An antibody Fv against MauL, mutation by mutation

The starting design was an antibody Fv modelled against the strands and adjoining loops of MauL, a methylamine utilization protein from Hyphomicrobiales. All structures and binding effects described here were predicted by computation, and none was measured. Residues are numbered sequentially along each chain, without an antibody numbering scheme.

Target sequence: MVMQTMLRVLTVSLAFALTSYALPAAADEFEVTIHHVELQDPGLKAKVGDAISFVNHADISHNLYLTYEDGQVETLDTQPPRTTKRTVLKRAGHVVVRCWIHPIIRMEFDVAAK

Starting design: VH: QVQLQESGPGLVKPSETLSLTCTVSGFSVKFFASHWVRQAPGKGLEWLGVISGKGSTAYNTPFTSRLTISVDTSKNQFSLKLSSVTAADTAVYYCAREGLGYLDHWGQGTLVTVSS VL: EIVLTQSPDFQSVTPKEKVTITCRASQSVVRYLHWYQQKPDQSPKLLIKHATTLQSGIPSRFSGSGSGTDFTLTINSLEAEDAATYYCQQGDSRLTTFGQGTKLEIK

Co-folded model of the target and the binder:
Amino acid sequence: MVMQTMLRVLTVSLAFALTSYALPAAADEFEVTIHHVELQDPGLKAKVGDAISFVNHADISHNLYLTYEDGQVETLDTQPPRTTKRTVLKRAGHVVVRCWIHPIIRMEFDVAAK
Amino acid sequence: QVQLQESGPGLVKPSETLSLTCTVSGFSVKFFASHWVRQAPGKGLEWLGVISGKGSTAYNTPFTSRLTISVDTSKNQFSLKLSSVTAADTAVYYCAREGLGYLDHWGQGTLVTVSS
Amino acid sequence: EIVLTQSPDFQSVTPKEKVTITCRASQSVVRYLHWYQQKPDQSPKLLIKHATTLQSGIPSRFSGSGSGTDFTLTINSLEAEDAATYYCQQGDSRLTTFGQGTKLEIK
Repeated sequence: MVMQTMLRVLTVSLAFALTSYALPAAADEFEVTIHHVELQDPGLKAKVGDAISFVNHADISHNLYLTYEDGQVETLDTQPPRTTKRTVLKRAGHVVVRCWIHPIIRMEFDVAAK
Repeated sequence: QVQLQESGPGLVKPSETLSLTCTVSGFSVKFFASHWVRQAPGKGLEWLGVISGKGSTAYNTPFTSRLTISVDTSKNQFSLKLSSVTAADTAVYYCAREGLGYLDHWGQGTLVTVSS
Repeated sequence: EIVLTQSPDFQSVTPKEKVTITCRASQSVVRYLHWYQQKPDQSPKLLIKHATTLQSGIPSRFSGSGSGTDFTLTINSLEAEDAATYYCQQGDSRLTTFGQGTKLEIK
């Protein structure tokens, strides 16, 4: 009879096989539609890494930009009618969306940390 | 450390173009809105305009026909040109960086005198 | 254009007094009202952002209040170094504007 003493190391390794690690939350995709000079807020509940698609349903062009809480600006450039501009949220905190062409446009939301 | 520095001629003749450059460090003009503000001697602050890192601008209404703001992201600079100057354009000119609607960092200012 | 009107234009003040400066907007700017201090021969310095939030490094004797059209900057227990000109600025419009300024001098 041969006793295998090497199995003690393998049993300790198996004991940790069922430890649950929290997986990173999957990135969400949001759509914000533009009607004339109004952004339709879908009730954004966003976090860093989520994406927003801005869909221009207006007959006029827009030039949207996001200002993050630290003051950094992401410009989406000129957006003709019937086009979509997508951005990935890069920073947690308060975010303001405005338009360089139409100063009345303002949409605000908070971005949670990942 | 965030720093902004105005540069350009301190004396400009009437009817000519005032030209200033703001050189920045500690941040990239590509990612922040950048402003010009002036202050005539003994007077209050007067906002001139703003530019994004992609070159989108907005100008204070009295200046729309005379003012051009430009940005050069490769040099980390933005610039002001004000044409057809008069003595009323004598002022200290400031460049500034915008946060969320507020101007959190300012240059030291440069005096420009319009005189023959 | 959103016009900001400050009051008073000028005030002579005694150290340790409480000082209030008001800023009235010609239309609502919600909370997008900011305050600056400018000492002689210096650049403006941000004091308060979004009506009430003290900028990092600013003494706690400074505070801001208000929303909509009526805003107040308060200096509790004025110090000699607070002699300066104070400006409000609205950031609600992309076409930002400044108030005309309030000059504080020490008696």

In CDR-H1, VH Phe31 and Phe32 lay against the target strand running from Gly71 to Val73. In CDR-H2, VH Val50, Ser52 and Ser56 gathered around the target's Trp100, while VH Lys54 formed a salt bridge with its Asp77. VH Leu100 in CDR-H3 rested on target Thr67 and Val96. VL Tyr32 in CDR-L1 and VL Gly91 and Asp92 in CDR-L3 shared a charged patch of target Arg98, Arg106 and Glu108. Each candidate was compared with the parent, meaning the best design up to that point.

The first candidate carried VL R94D and, all told, was predicted to bind far more weakly. The CDR-L3 arginine had leaned on target Trp100 and hydrogen-bonded to the backbone of Cys99 and Trp100. With aspartate, no reliable pose emerged. A short, negative side chain probably could neither cover the indole nor donate those bonds. The starting design remained the parent.

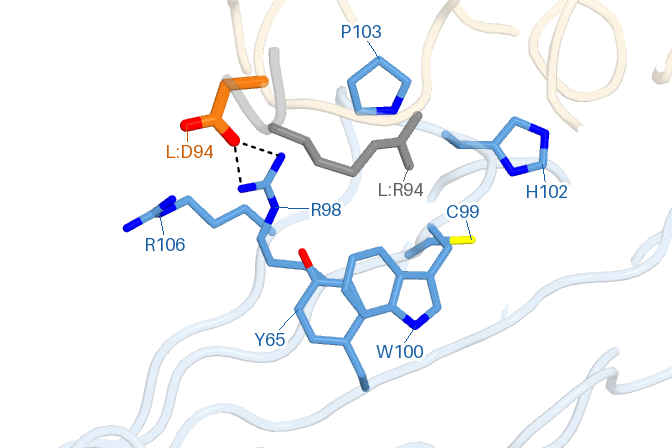
VL R94D is shown with the old side chain in gray, the new one in orange and target residues, including Cys99, Trp100 and Pro103, in blue. These views use one predicted model apiece and draw its polar contacts as dashes; a bond that most other predictions lack is treated as absent in the text.

Between the parent and a candidate carrying VH K30S and I51Y, the better predicted binder was the parent, by a wide margin. VH Lys30 in CDR-H1 had made no lasting contact and VH Ile51 in CDR-H2 only grazed target Trp100, so the contacts did not explain why the candidate could not be placed with confidence. A bulky tyrosine may have disturbed the loop, but neither mutation was tested alone.

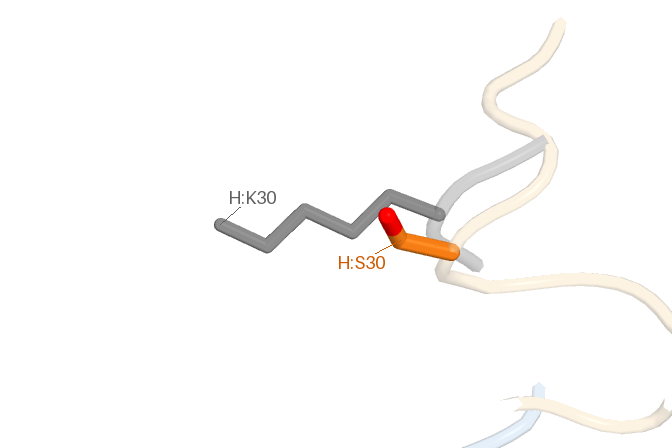
VH K30S is overlaid on the parent's pose, with no target residue near enough to draw.

For VH F32N with E98Y, predicted binding was much lower. VH Phe32 had covered target Gly71 and Gln72, whereas VH Glu98 in CDR-H3 only brushed Gly71. The candidate's pose was uncertain, and it was dropped. Removing one ring or crowding in another could each have been responsible.

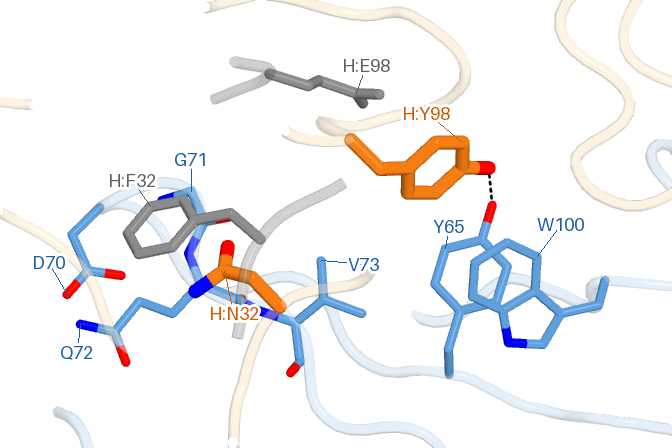
VH F32N and E98Y are shown with target Tyr65, Asp70 to Val73, and Trp100.

It seemed that VH V50F, together with VL Y32D and D92A, left modelled affinity far lower. VH Val50 had sat against target Trp100, VL Tyr32 against Arg106 and Glu108, and VL Asp92 had formed a salt bridge with Arg106. No convincing complex survived the combination, and with both the tryptophan site and the charged patch altered, no single mutation could be blamed.

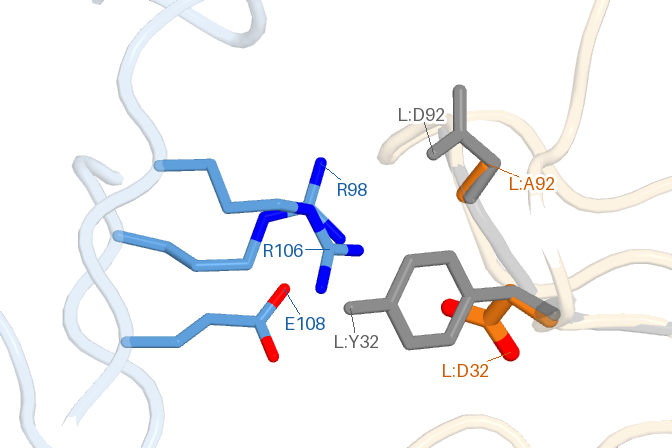
VL Y32D and D92A are overlaid on the parent's pose beside target Arg98, Arg106 and Glu108.

The computed binding outlook for VH F32L was strongly negative. The phenyl ring had lain over target Gly71 and Gln72, and with leucine the Fv found no dependable position. Hydrophobicity alone was apparently insufficient. Glycine leaves the backbone exposed, and a flat ring probably fitted that surface better than a branched side chain.

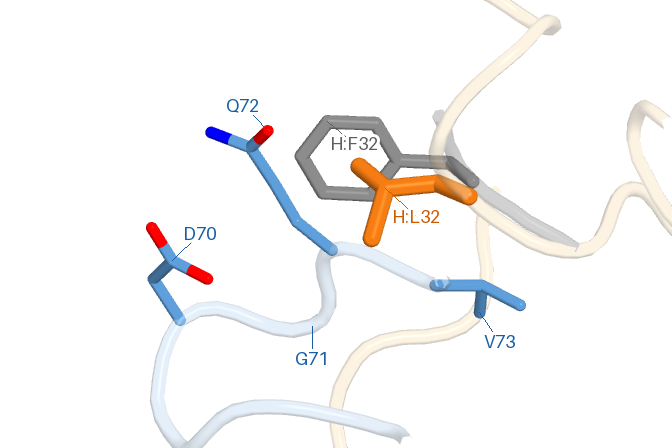
VH F32L is overlaid on the parent's pose next to target Asp70, Gly71, Gln72 and Val73.

The predicted effect of VH L100N was highly unfavorable for binding. Leucine had covered target Thr67 and Val96, whose methyl groups offer a small nonpolar surface. The asparagine candidate gave no trustworthy pose, suggesting that this parent, at least, relied on that packing. The starting design was again kept.

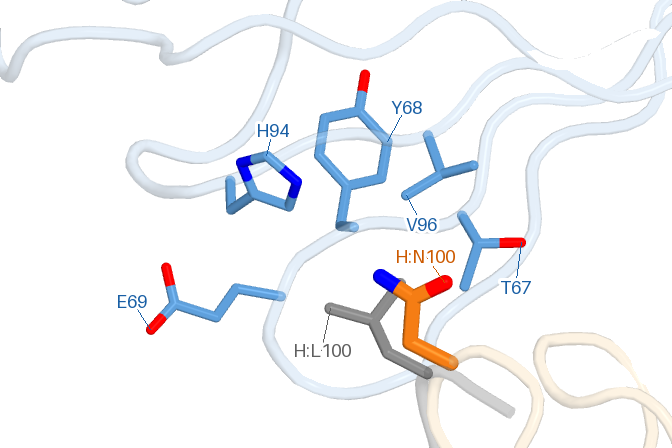
VH L100N is shown among target Thr67, Tyr68, Glu69, His94 and Val96.

Taken together, VH F32Y and S56D were predicted to bind the target far more strongly. VH Tyr32 kept a ring on target Gly71 and Gln72 and added a hydrogen bond to the backbone of Asp70. VH Asp56, like the serine before it, hydrogen-bonded to target Asn63 and touched Trp100. The new hydroxyl offered a tempting explanation, but the aspartate could also have contributed. This candidate became the parent.

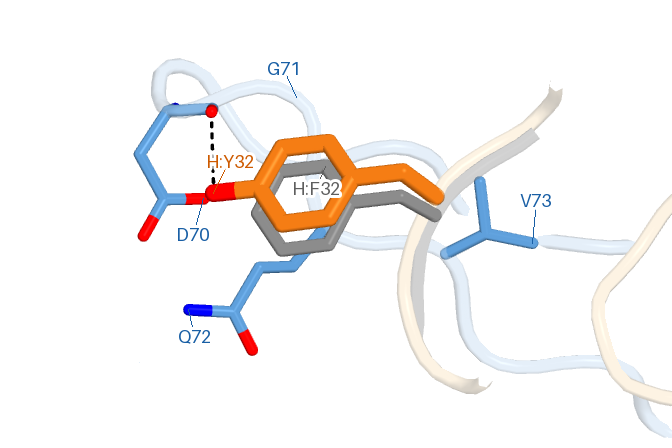
VH F32Y is shown beside target Asp70, Gly71, Gln72 and Val73.

Of that parent and its VL D92Y variant, the better predicted binder was the variant, which was carried forward. In this parent, VL Asp92 had made only a backbone hydrogen bond to target Arg98. Tyrosine directed its backbone bond to target Arg106 and lay against that residue, as aromatic rings often do with arginine. Elsewhere, VH Glu98 gained a salt bridge with target Arg98, and VL Tyr32 a hydrogen bond to target His94. Hydrogen bonds were lost from VH Tyr32, VL Gly91 and VL Arg94 to target Asp70, Arg106 and Pro103, respectively, so the gain may have reflected a wider resettling.

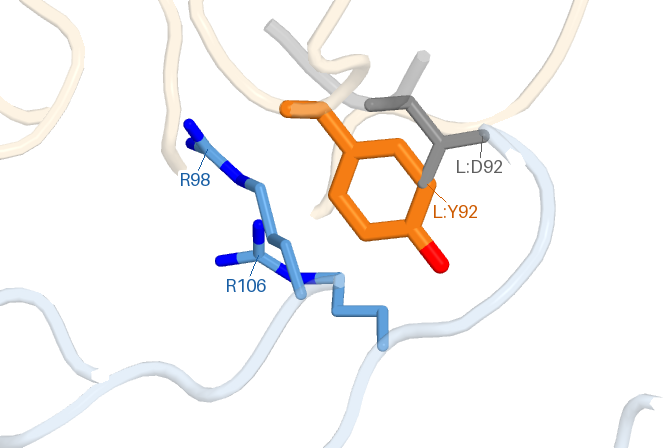
VL D92Y is shown with target Arg98 and Arg106.

With VH D56G, computed binding was lower, and the aspartate stayed. Glycine lost the hydrogen bond to target Asn63 and scarcely reached Trp100. The VH Glu98 salt bridge also went, as did the contact of VL Arg94 with target Tyr65. A side chain here probably helped seat CDR-H2 against the tryptophan.

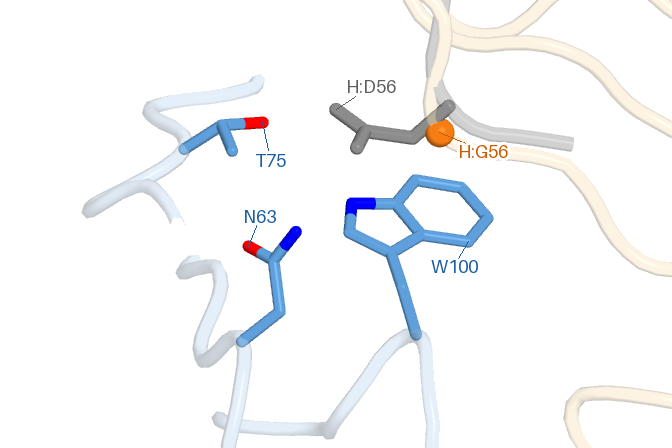
VH D56G is shown with target Asn63, Thr75 and Trp100.

VH Y102F appeared to leave predicted affinity about where it was. This CDR-H3 tyrosine had only skimmed target Glu69, and phenylalanine made no persistent contact. The hydroxyl seemed to contribute little, and the parent was retained.

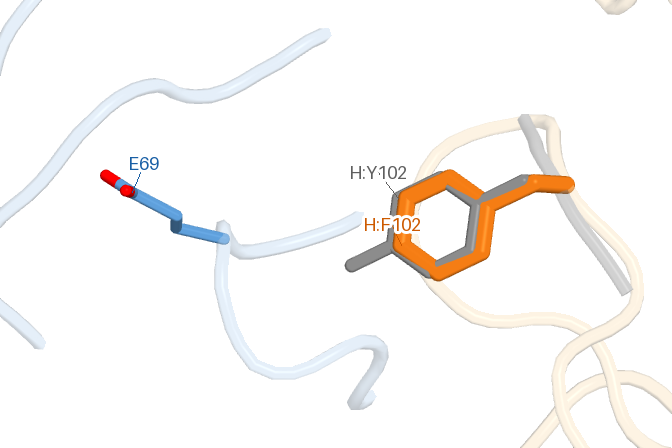
VH Y102F is shown near target Glu69.

For VH E98D with VL Y32I, the modelled outlook for binding was sharply negative. VH Glu98 had paired with target Arg98, while VL Tyr32 had hydrogen-bonded to target His94, Arg106 and Glu108. The candidate lacked a credible pose and was set aside. Aspartate may have fallen short of the arginine, or the branched, nonpolar isoleucine may have suited the polar patch poorly.

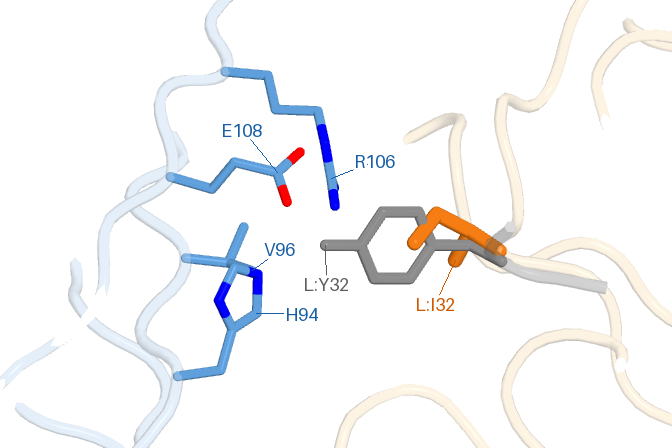
VL Y32I is overlaid on the parent's pose with target His94, Val96, Arg106 and Glu108.

The computed effect of VH Y102E on binding was roughly neutral. Glutamate gave up the glancing contact with target Glu69, and VL Tyr32 lost its hydrogen bond to target Arg106 without evident cost. Tolerance of both phenylalanine and glutamate suggested a peripheral position. The parent stood.

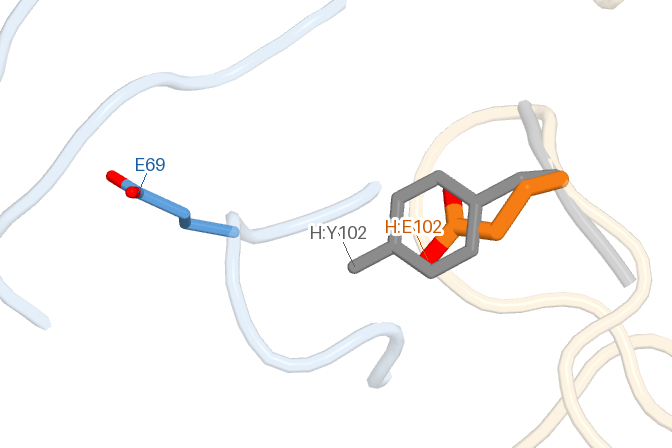
VH Y102E is shown near target Glu69.

The candidate combining VH F31N with VL V30G and R94L was, on balance, predicted to bind more strongly, and became the parent. VH Asn31 lost the packing on target Gln72 but kept the main-chain hydrogen bond with Val73, which needs no particular side chain. VL position 30, in CDR-L1, had no stable contact before or after. VL Leu94 gave up target Tyr65 and the bond to Cys99 but stayed against Trp100 and Pro103, and VL Tyr32 now reached target Val96. Leucine plausibly suited the tryptophan and proline rings, supplying the nonpolar bulk that aspartate had lacked, though its share of the gain was not isolated.

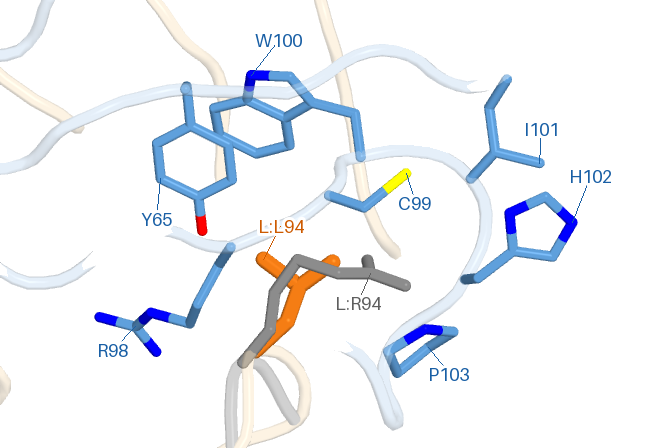
VL R94L is shown with target Tyr65 and the stretch from Arg98 to Pro103.

Between the new parent and a candidate with VH S52I and VL Y92Q, predicted binding heavily favored the parent. Yet VH Ile52 had extended its reach from target Trp100 to Tyr65 and Val73, and VL Gln92 kept its hold on target Arg106 while adding hydrogen bonds to it and to Arg98. Against that, VL Tyr32 came off target Val96 and VL Leu95 off Pro103. The local contacts did not explain so large a fall; perhaps the added bulk or the lost ring shifted how VL sat.

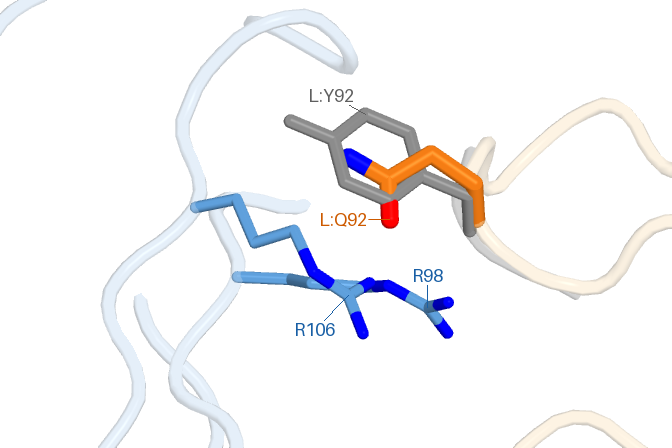
VL Y92Q is shown with target Arg98 and Arg106.

For VH D56N and L100N with VL Y32S, predicted binding held about steady, and the parent was kept. VH Asn56 lost the bond to target Asn63 but, unlike glycine, stayed against Trp100, although VH Val50 slipped off that ring. VH Asn100 still touched target Thr67 and traded packing on His94 and Val96 for a hydrogen bond to the His94 backbone. VL Ser32 retained only a hydrogen bond to target Arg106. Since VH L100N alone had been so damaging in the starting design, its cost apparently depended on the surrounding mutations.

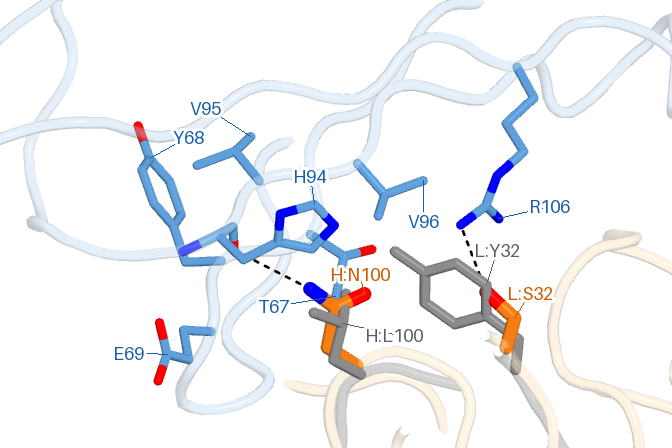
VH L100N and VL Y32S are shown with target residues including Thr67, His94, Val96 and Arg106.

VL Y32D with Y92D seemed to leave expected affinity much as it was. Both tyrosines had lain against target Arg106, and both aspartates formed salt bridges with it, though VL Asp32 came close to the like charge of target Glu108. Charge pairing may have roughly offset that repulsion and the lost ring contacts. The tyrosines were retained.

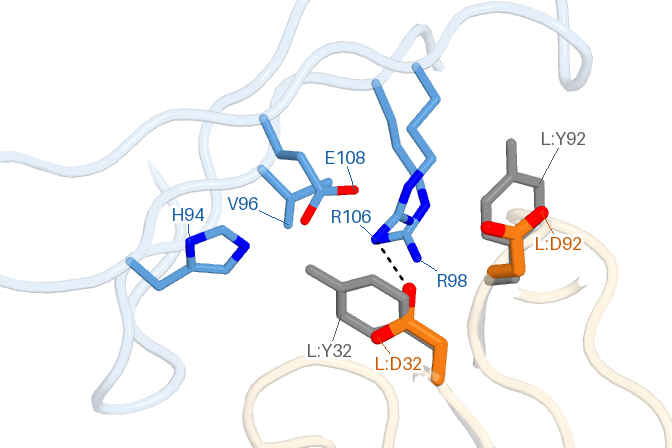
VL Y32D and Y92D are shown with target His94, Val96, Arg98, Arg106 and Glu108.

The predicted binding outlook for VL Q55E was essentially neutral. Neither glutamine nor glutamate at this CDR-L2 position engaged the target consistently, so the added charge presumably had little to act on. It was not adopted.

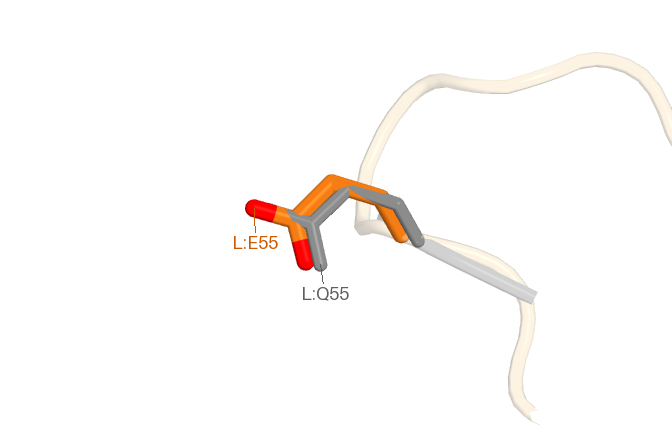
VL Q55E is shown with no target residue near enough to draw.

The best design overall carried VH F31N, F32Y and S56D with VL V30G, D92Y and R94L. It had a confidently modelled interface and was predicted to bind far better than the starting design.

Final design: VH: QVQLQESGPGLVKPSETLSLTCTVSGFSVKNYASHWVRQAPGKGLEWLGVISGKGDTAYNTPFTSRLTISVDTSKNQFSLKLSSVTAADTAVYYCAREGLGYLDHWGQGTLVTVSS VL: EIVLTQSPDFQSVTPKEKVTITCRASQSVGRYLHWYQQKPDQSPKLLIKHATTLQSGIPSRFSGSGSGTDFTLTINSLEAEDAATYYCQQGYSLLTTFGQGTKLEIK

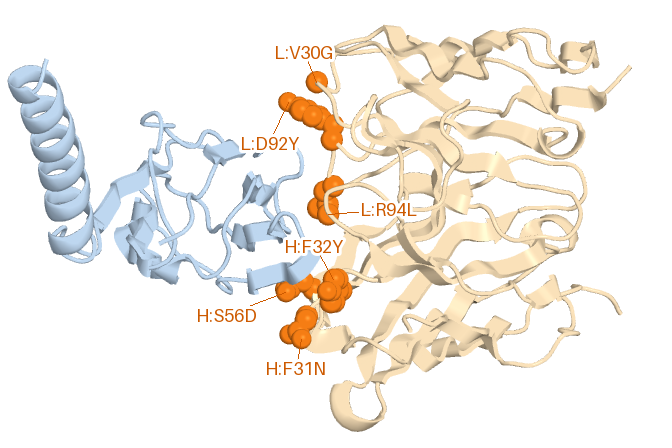
The whole final complex is shown with the target in pale blue, the Fv in pale orange and side chains that differ from the start as orange spheres.

The predictions favored a binder that enclosed target Trp100, with compact side chains at VH 50 and 52, a small polar one such as aspartate at VH 56, and leucine at VL 94, which joined VL Leu95 on target Pro103. Along the strands, they favored an aromatic ring at VH 32 over target Gly71 and Gln72, a main-chain bond from VH 31 to Val73, and leucine at VH 100 on Thr67, His94 and Val96. Salt bridges ran from VH Glu98 to target Arg98 and from VH Lys54, which was never varied, to target Asp77. Target Arg106 was served about equally by paired tyrosines or paired aspartates at VL 32 and 92, while VH 102 and VL 55 tolerated the mutations tried.

The clearest things to avoid were aspartate at VL 94, leucine at VH 32 and glycine at VH 56, with asparagine at VH 100 tolerated only in a different setting. Larger residues at VH 50 to 52 and replacements of VH Glu98 were suspect too, though they appeared only in combinations. Extra local contacts did not guarantee better predicted binding when packing elsewhere gave way.